The target was ParE, the toxin of an archaeal parDE type II toxin-antitoxin system: MTNYKVLVSQTAAKELRVLEKSLQDRIKERLRGLSKDPINSTGRLDVKKLSGTGRNYSRLMVGDYRVIFFVDGMKIKVVRIAKRSDVYSWLD

The starting binder was a nanobody: EVQLVESGGGLVQPGGSLRLSCTTSTSSIIIDYFGWYRQAPGKQRELVASIDSGGSPNYADSMKGRFTISRDNARNTVFLEMNNLTTEDTAVYYCNAYVSEDPVFSFVYWGQGTQVTVSS

Predicted complex (target, then binder):
Amino acid sequence: MTNYKVLVSQTAAKELRVLEKSLQDRIKERLRGLSKDPINSTGRLDVKKLSGTGRNYSRLMVGDYRVIFFVDGMKIKVVRIAKRSDVYSWLD
Amino acid sequence: EVQLVESGGGLVQPGGSLRLSCTTSTSSIIIDYFGWYRQAPGKQRELVASIDSGGSPNYADSMKGRFTISRDNARNTVFLEMNNLTTEDTAVYYCNAYVSEDPVFSFVYWGQGTQVTVSS
Repeated sequence: MTNYKVLVSQTAAKELRVLEKSLQDRIKERLRGLSKDPINSTGRLDVKKLSGTGRNYSRLMVGDYRVIFFVDGMKIKVVRIAKRSDVYSWLD
Repeated sequence: EVQLVESGGGLVQPGGSLRLSCTTSTSSIIIDYFGWYRQAPGKQRELVASIDSGGSPNYADSMKGRFTISRDNARNTVFLEMNNLTTEDTAVYYCNAYVSEDPVFSFVYWGQGTQVTVSS
């Protein structure tokens, strides 16, 4: 079993901590799934690549929230966790 | 609740040396990675060096050969030994740490920074 480490940025950690506990647990569970299948080869996670950035960001959808991340070696680096309207302003 | 405190900064003449240290608030936590960063006035924060739990260092290309990162896992402390300093090394130096929550997740914490000034 290949286990990637999920590294959560200071910003994403703060964004996660203000959410309801059930949503926090759901986001973490989806990220655990991603750590086992970081390219989403099974298609079981709602993941899409984000075009037009200098780094190859992807987003994972969990309810109304987007988890913005990129893969770097055996690490999944989570940079933001926010509602999709908020995320778009960051990416512009 | 994890706090990182940098120390060892100060004023030094060109060609001099300094040793920075960064200590966590408790030794009972597991830290996957430490990093040293610096930010000079009007510039972006940049990586200087990082070190994993096994002691494997990674250096920015510009720091090669002058700076040494090391860690003491028993004390959850990271060091940066800086040699042959020039005025271009003047900056606030910050440490960070990725603290393991479980086998999958790590969270980053940052220190407040320590000033290094290289001036004659």

Every structure and binding effect described here was computed rather than measured. Numbering runs sequentially along each chain, not by an antibody scheme.

The site was a target strand and its neighboring helices. In the binder's CDR3 loop, Val104, Ser106 and Val108 paired backbone to backbone with target Val6 and Val8. Between them, Phe105 lay against target Val6, Lys28, Leu31 and Arg32, and Phe107 against target Val8, Ala13 and Leu16. Binder Asp32, Glu101 and Asp102 formed salt bridges with target Lys5, Lys28 and Arg32, respectively. Each round mutated the best design so far, called the template.

Round 1 evaluated Glu101Leu/Phe105Trp/Tyr109Val for its effect on binding, and the prediction was strongly unfavorable. No reliable binding pose emerged. The mutations removed the charge that paired with target Lys28 and the tyrosine that hydrogen-bonded to target Arg17, while enlarging the ring at 105. Any of these could have mattered.

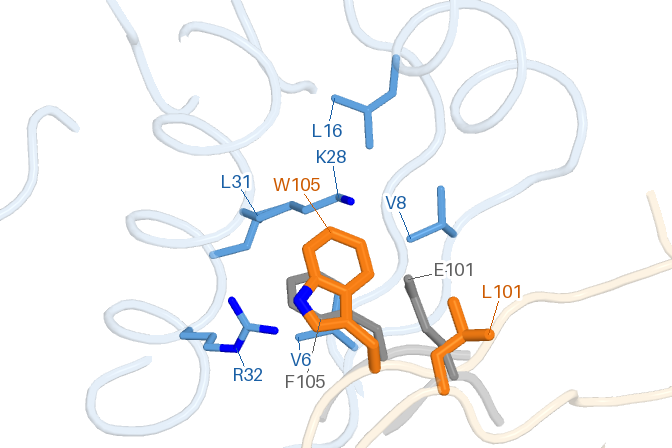
Phe105Trp and Glu101Leu near target Val6, Lys28, Leu31 and Arg32, with old side chains gray, new ones orange and target residues blue. Dashes in these pictures mark polar contacts in a single prediction; a bond that most other predictions lack is treated as absent in the text.

In round 2, the predicted effect of Tyr33Phe/Tyr98Lys/Ser100Thr/Phe105Leu was weaker binding. Leu105 kept target Val6 and Lys28 but lost Leu31 and Arg32. Phe33 left target Lys75, and Lys98 only grazed target Leu7, so thinner packing was a plausible cause.

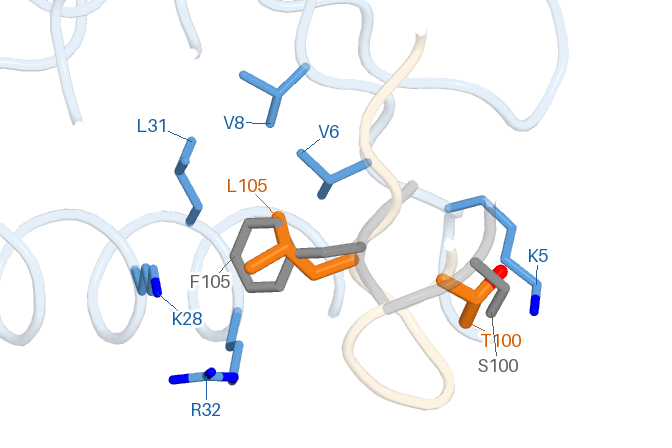
Phe105Leu and Ser100Thr near target Lys5, Val6, Lys28 and Arg32.

The computed binding call for Val104Thr/Phe105Lys/Phe107Trp in round 3 was a large loss. The binder could not be placed with confidence. Lysine at 105 would have brought positive charge toward target Lys28 and Arg32, probably a poor match.

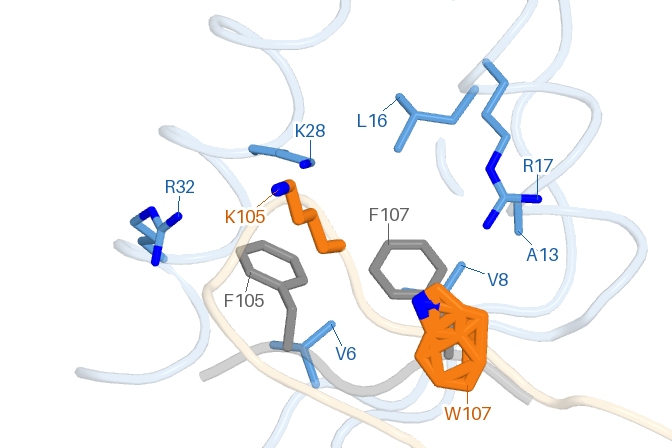
Phe105Lys and Phe107Trp overlaid on the template's pose, with target Val8, Leu16, Lys28 and Arg32.

Round 4 introduced Glu101Asp/Phe105Gln, and predicted affinity worsened sharply. No dependable complex resulted. Aspartate may have been too short to reach target Lys28, and glutamine too polar for target Val6 and Leu31.

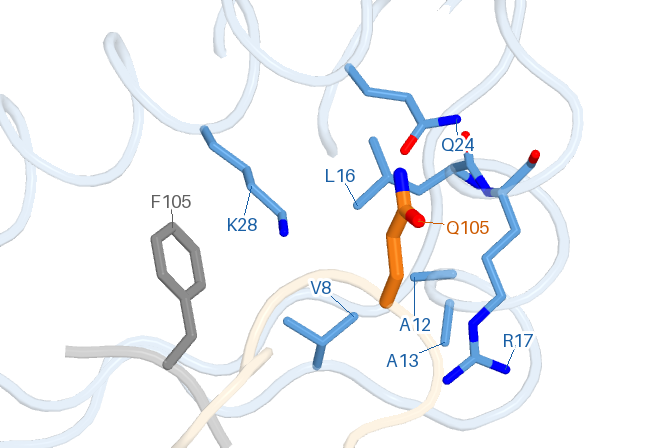
Phe105Gln overlaid on the template's pose, with target Val8, Ala13, Leu16 and Lys28.

Round 5 evaluated Val104His/Phe105Trp, and the binding prediction was strongly unfavorable. Both original residues had rested on target Val6. Their larger replacements may have crowded the strand, but the pose was too uncertain to tell.

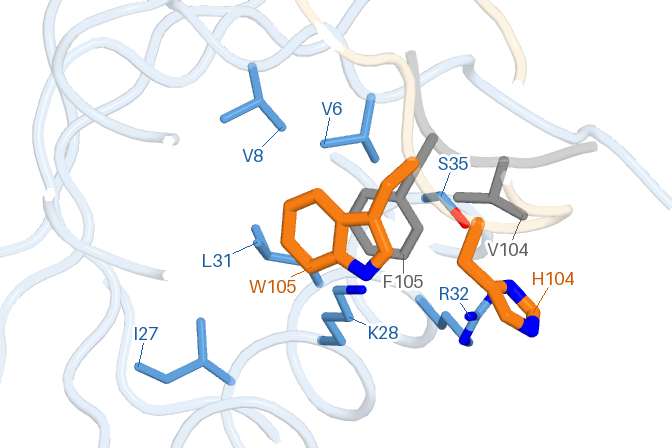
Phe105Trp and Val104His overlaid on the template's pose, with target Val6, Leu31, Arg32 and Ser35.

In round 6, the expected effect of Phe105Glu/Val108Ile/Tyr109Arg was much weaker binding. Again no clear pose formed. Glutamate would have put charge against target Val6 and Leu31, while Arg109 might have repelled target Arg17, the tyrosine's former partner.

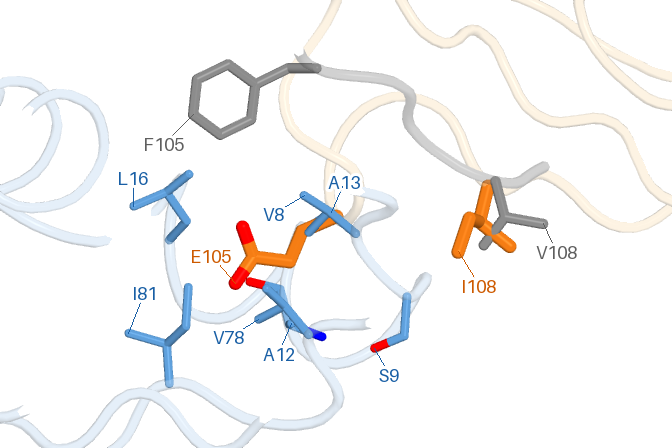
Phe105Glu and Val108Ile overlaid on the template's pose, with target Val8, Ser9, Ala13 and Leu16.

The computed binding call for Phe105Ile/Ser106Ile/Tyr109Trp in round 7 was a gain. Ile105 touched less than phenylalanine had, retaining target Lys28 and Arg32. Ile106 preserved the strand pairing and added packing against target Lys5 and Leu7. Trp109 traded the hydrogen bond to target Arg17 for contact with Gln10, Ala13 and Lys14 along that helix. The added packing probably outweighed the losses, which included binder Asp32's salt bridge. This design became the template.

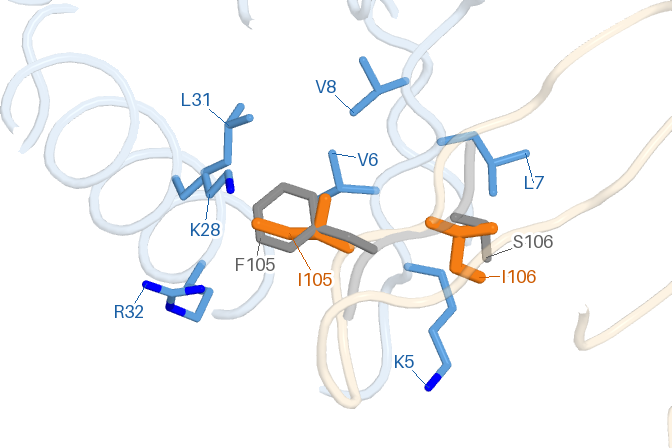
Phe105Ile and Ser106Ile near target Lys5, Leu7, Lys28 and Arg32.

Round 8 introduced Glu101Gln/Ile106Leu, and predicted affinity worsened. Neutral Gln101 could not form the salt bridge and merely brushed target Lys28. Leu106 kept its backbone bonds and target Leu7 but lost target Lys5. Either loss could have accounted for the result.

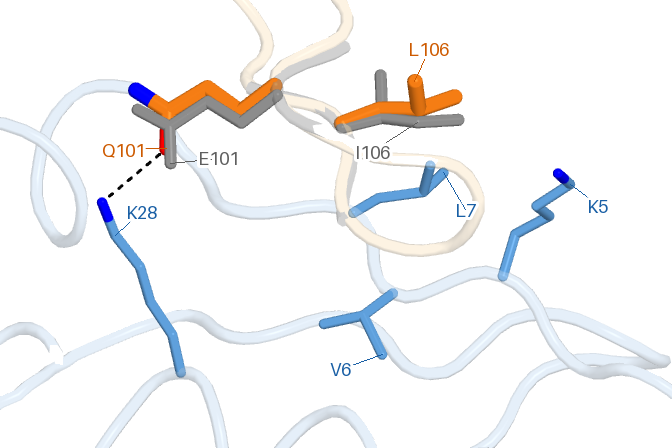
Ile106Leu and Glu101Gln near target Lys5, Leu7 and Lys28.

Round 9 evaluated Val108Trp/Trp109Glu, and the binding prediction was strongly unfavorable. Glu109 gained a salt bridge with target Arg17 but gave up the tryptophan's helix packing, and Trp108 lost the backbone bond to target Gln10. The new charge pair apparently could not compensate.

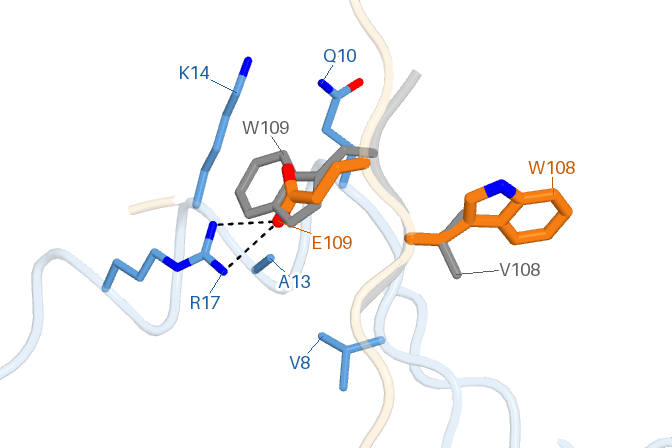
Trp109Glu and Val108Trp near target Gln10, Ala13, Lys14 and Arg17.

In round 10, the predicted effect of Val104Leu/Ile105Phe/Ile106Ser was much weaker binding. Leu104 shifted its packing from target Val6 to Asn3 and Arg32. Phe105 regained target Val6 and Leu31, while Ser106 kept only its backbone bonds. Farther along, Trp109 lost target Gln10 and Ala13, suggesting that the changes had unsettled the other end of the loop.

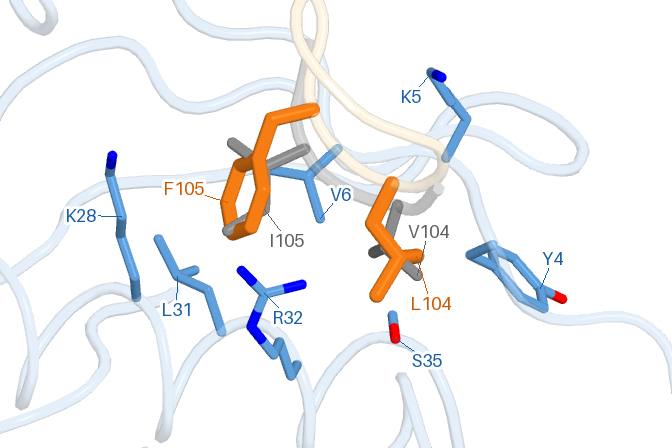
Ile105Phe and Val104Leu near target Val6, Lys28, Leu31 and Arg32.

The computed binding call for Val104Pro/Ile106Ser in round 11 was a gain. Pro104 leaned on target Arg32 and kept the backbone bond to target Val6, which proline can accept through its carbonyl. Ser106 shed the isoleucine's packing, and Glu101 lost its salt bridge, but binder Asp32 regained target Lys5 and binder Tyr33 met target Leu7 and Lys75. Since Ser106 had also appeared in round 10, the difference between those variants lay at 104 and 105. Proline may have steadied the loop. Both mutations entered the template.

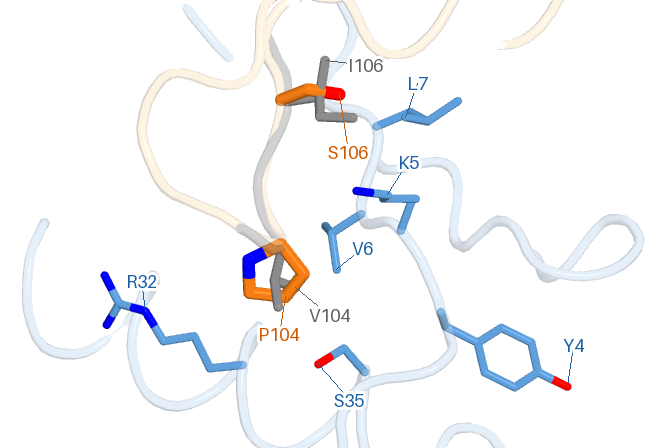
Val104Pro and Ile106Ser near target Lys5, Val6, Leu7 and Arg32.

Round 12 introduced Tyr98Arg/Ile105Leu/Ser106Pro/Phe107Leu, and predicted affinity fell steeply. No trustworthy pose remained. Proline at 106 lacked the amide hydrogen that serine could donate to the target strand, so broken pairing was one possible cause, alongside the loss of aromatic rings at 98 and 107.

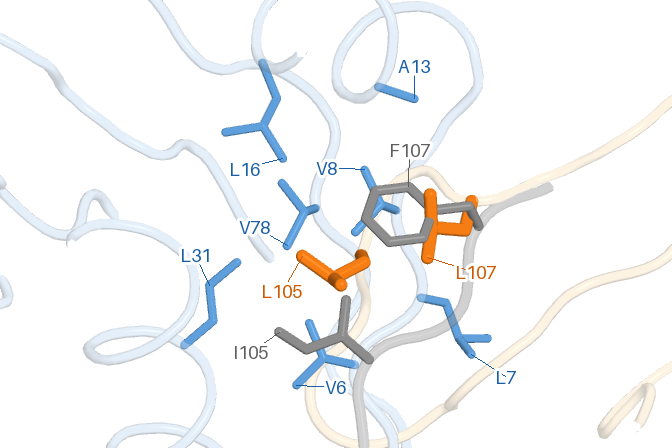
Ile105Leu and Phe107Leu overlaid on the template's pose, with target Val6, Val8, Leu16 and Leu31.

Round 13 evaluated Tyr33Phe/Ile105Val, and the binding prediction was unfavorable. Phe33 kept the tyrosine's contacts and added target Lys5. In this template Ile105 reached target Val6, Lys28 and Leu31, whereas valine reached only Val6, making the shorter side chain the likelier cause.

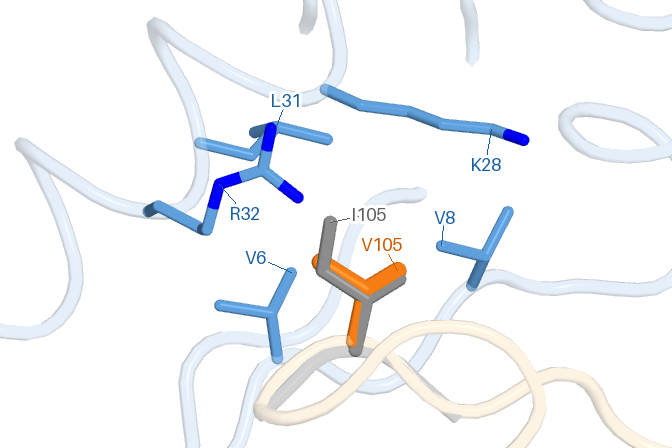
Ile105Val near target Val6, Lys28 and Leu31.

In round 14, the predicted effect of Ile30Ser/Tyr98Asp/Pro104Tyr/Val108Gln was stronger binding. Asp98 stayed against target Leu7 and added a salt bridge with target Lys75. Tyr104 kept its backbone bond and extended beyond target Arg32 to Ser35 and Lys36. Gln108 moved its packing from target Ser9 and Gln10 to Leu7 and added a backbone bond to Gln10. Binder position 30 made no lasting contact before or after, while Glu101 recovered target Lys28. Charge matching and wider helix coverage plausibly both helped, and all four mutations were carried forward.

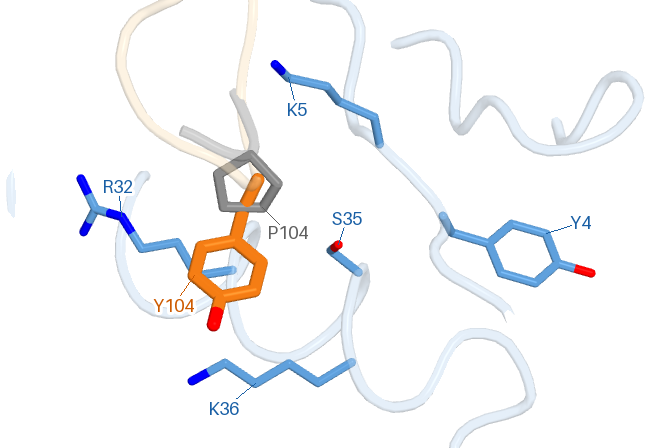
Pro104Tyr near target Arg32, Ser35 and Lys36.

The computed binding call for Glu101Asp/Pro103Gln/Tyr104Ile/Phe107Trp in round 15 was a large loss. The binder's placement was too doubtful to reveal why. Isoleucine removed the ring that reached target Ser35 and Lys36, and tryptophan may have overfilled the space by target Val8, Ala13 and Leu16.

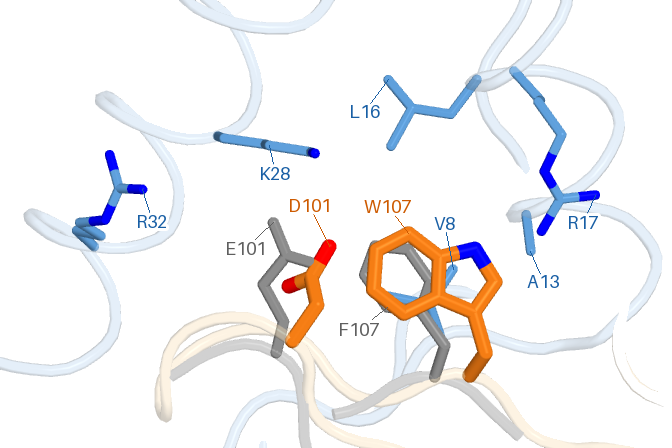
Phe107Trp and Glu101Asp near target Val8, Ala13, Leu16 and Lys28.

Round 16 introduced Asp98Asn/Tyr104Asp/Ile105Ser/Gln108Thr, and predicted affinity worsened greatly. No convincing complex formed. Asparagine removed the charge facing target Lys75, and small polar residues at 104 and 105 presumably covered little of the helix around target Arg32.

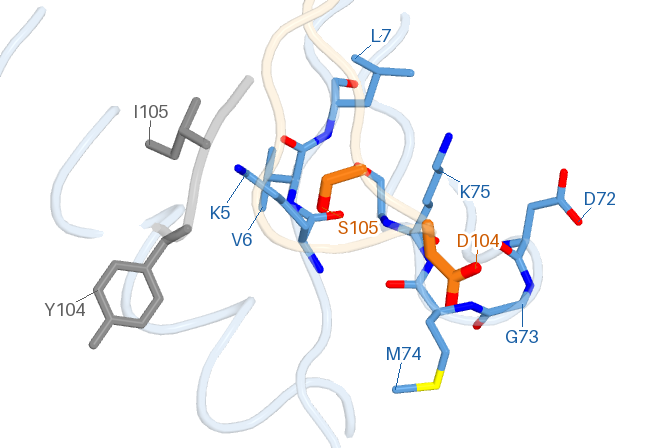
Tyr104Asp and Ile105Ser overlaid on the template's pose, with target Lys5, Val6, Leu7 and Lys75.

Round 17 evaluated Glu101Tyr/Tyr104Gln, and the binding prediction was strongly unfavorable. Tyr101 lost the salt bridge to target Lys28 and found no stable partner. Gln104 kept target Arg32 and hydrogen-bonded to Ser35 but no longer reached Lys36. Binder Ser100 and Asp102 also lost their hydrogen bonds to target Lys5, suggesting a broader loosening.

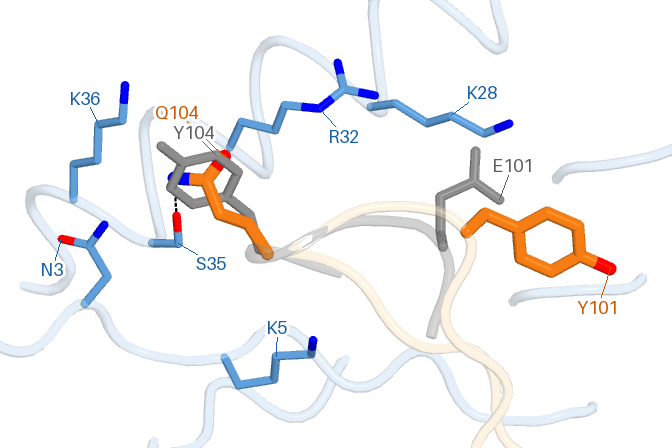
Tyr104Gln and Glu101Tyr near target Lys28, Arg32, Ser35 and Lys36.

In round 18, the expected effect of Phe107Leu/Trp109Gln was much weaker binding. Leu107 held target Val8 but lost Ala13 and Leu16. Where Trp109 had covered target Gln10, Ala13, Lys14 and Arg17, glutamine only skimmed Gln10. Losing both rings left this helix largely uncovered, which probably explained the decline.

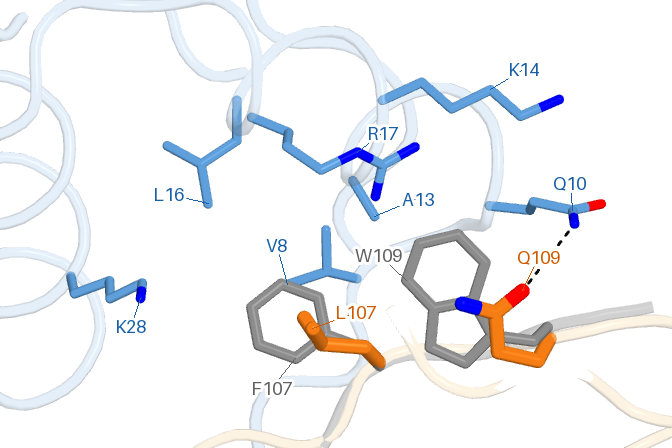
Phe107Leu and Trp109Gln near target Val8, Gln10, Ala13 and Leu16.

The best design overall came from round 14 and differed from the start by Ile30Ser/Tyr98Asp/Val104Tyr/Phe105Ile/Val108Gln/Tyr109Trp. It was predicted to bind far better than the start, with a confidently modelled interface.

Its sequence was: EVQLVESGGGLVQPGGSLRLSCTTSTSSISIDYFGWYRQAPGKQRELVASIDSGGSPNYADSMKGRFTISRDNARNTVFLEMNNLTTEDTAVYYCNADVSEDPYISFQWWGQGTQVTVSS

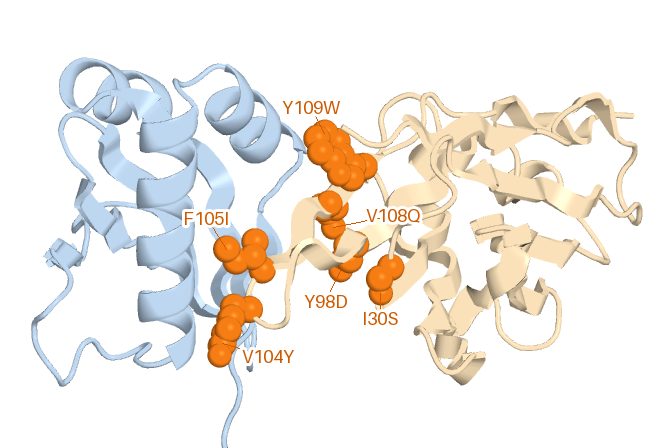
The whole final complex, with the target pale blue, the binder pale orange and side chains that differ from the start as orange spheres.

The predictions favored a CDR3 that paired with target Val6, Val8 and Gln10 through the backbone at 104, 106 and 108, while its side chains covered the adjacent helices. Because mutations always came in groups, each preference remained an inference. Tyrosine at 104 and hydrophobic isoleucine at 105 suited the target helix from Lys28 to Lys36. Phenylalanine at 107 and tryptophan at 109 suited the one from Gln10 to Arg17. Position 106 accepted serine or isoleucine depending on its neighbors, and 108 accepted valine or glutamine. Around this core, acidic binder residues at 32, 98, 101 and 102 matched target Lys5, Lys75, Lys28 and Arg32.

The predictions disfavored designs that put a polar or charged residue, valine or leucine at 105, tryptophan at 105 or 107, or proline at 106. They also went against those that replaced Glu101 or gave up the aromatic rings at 107 or 109.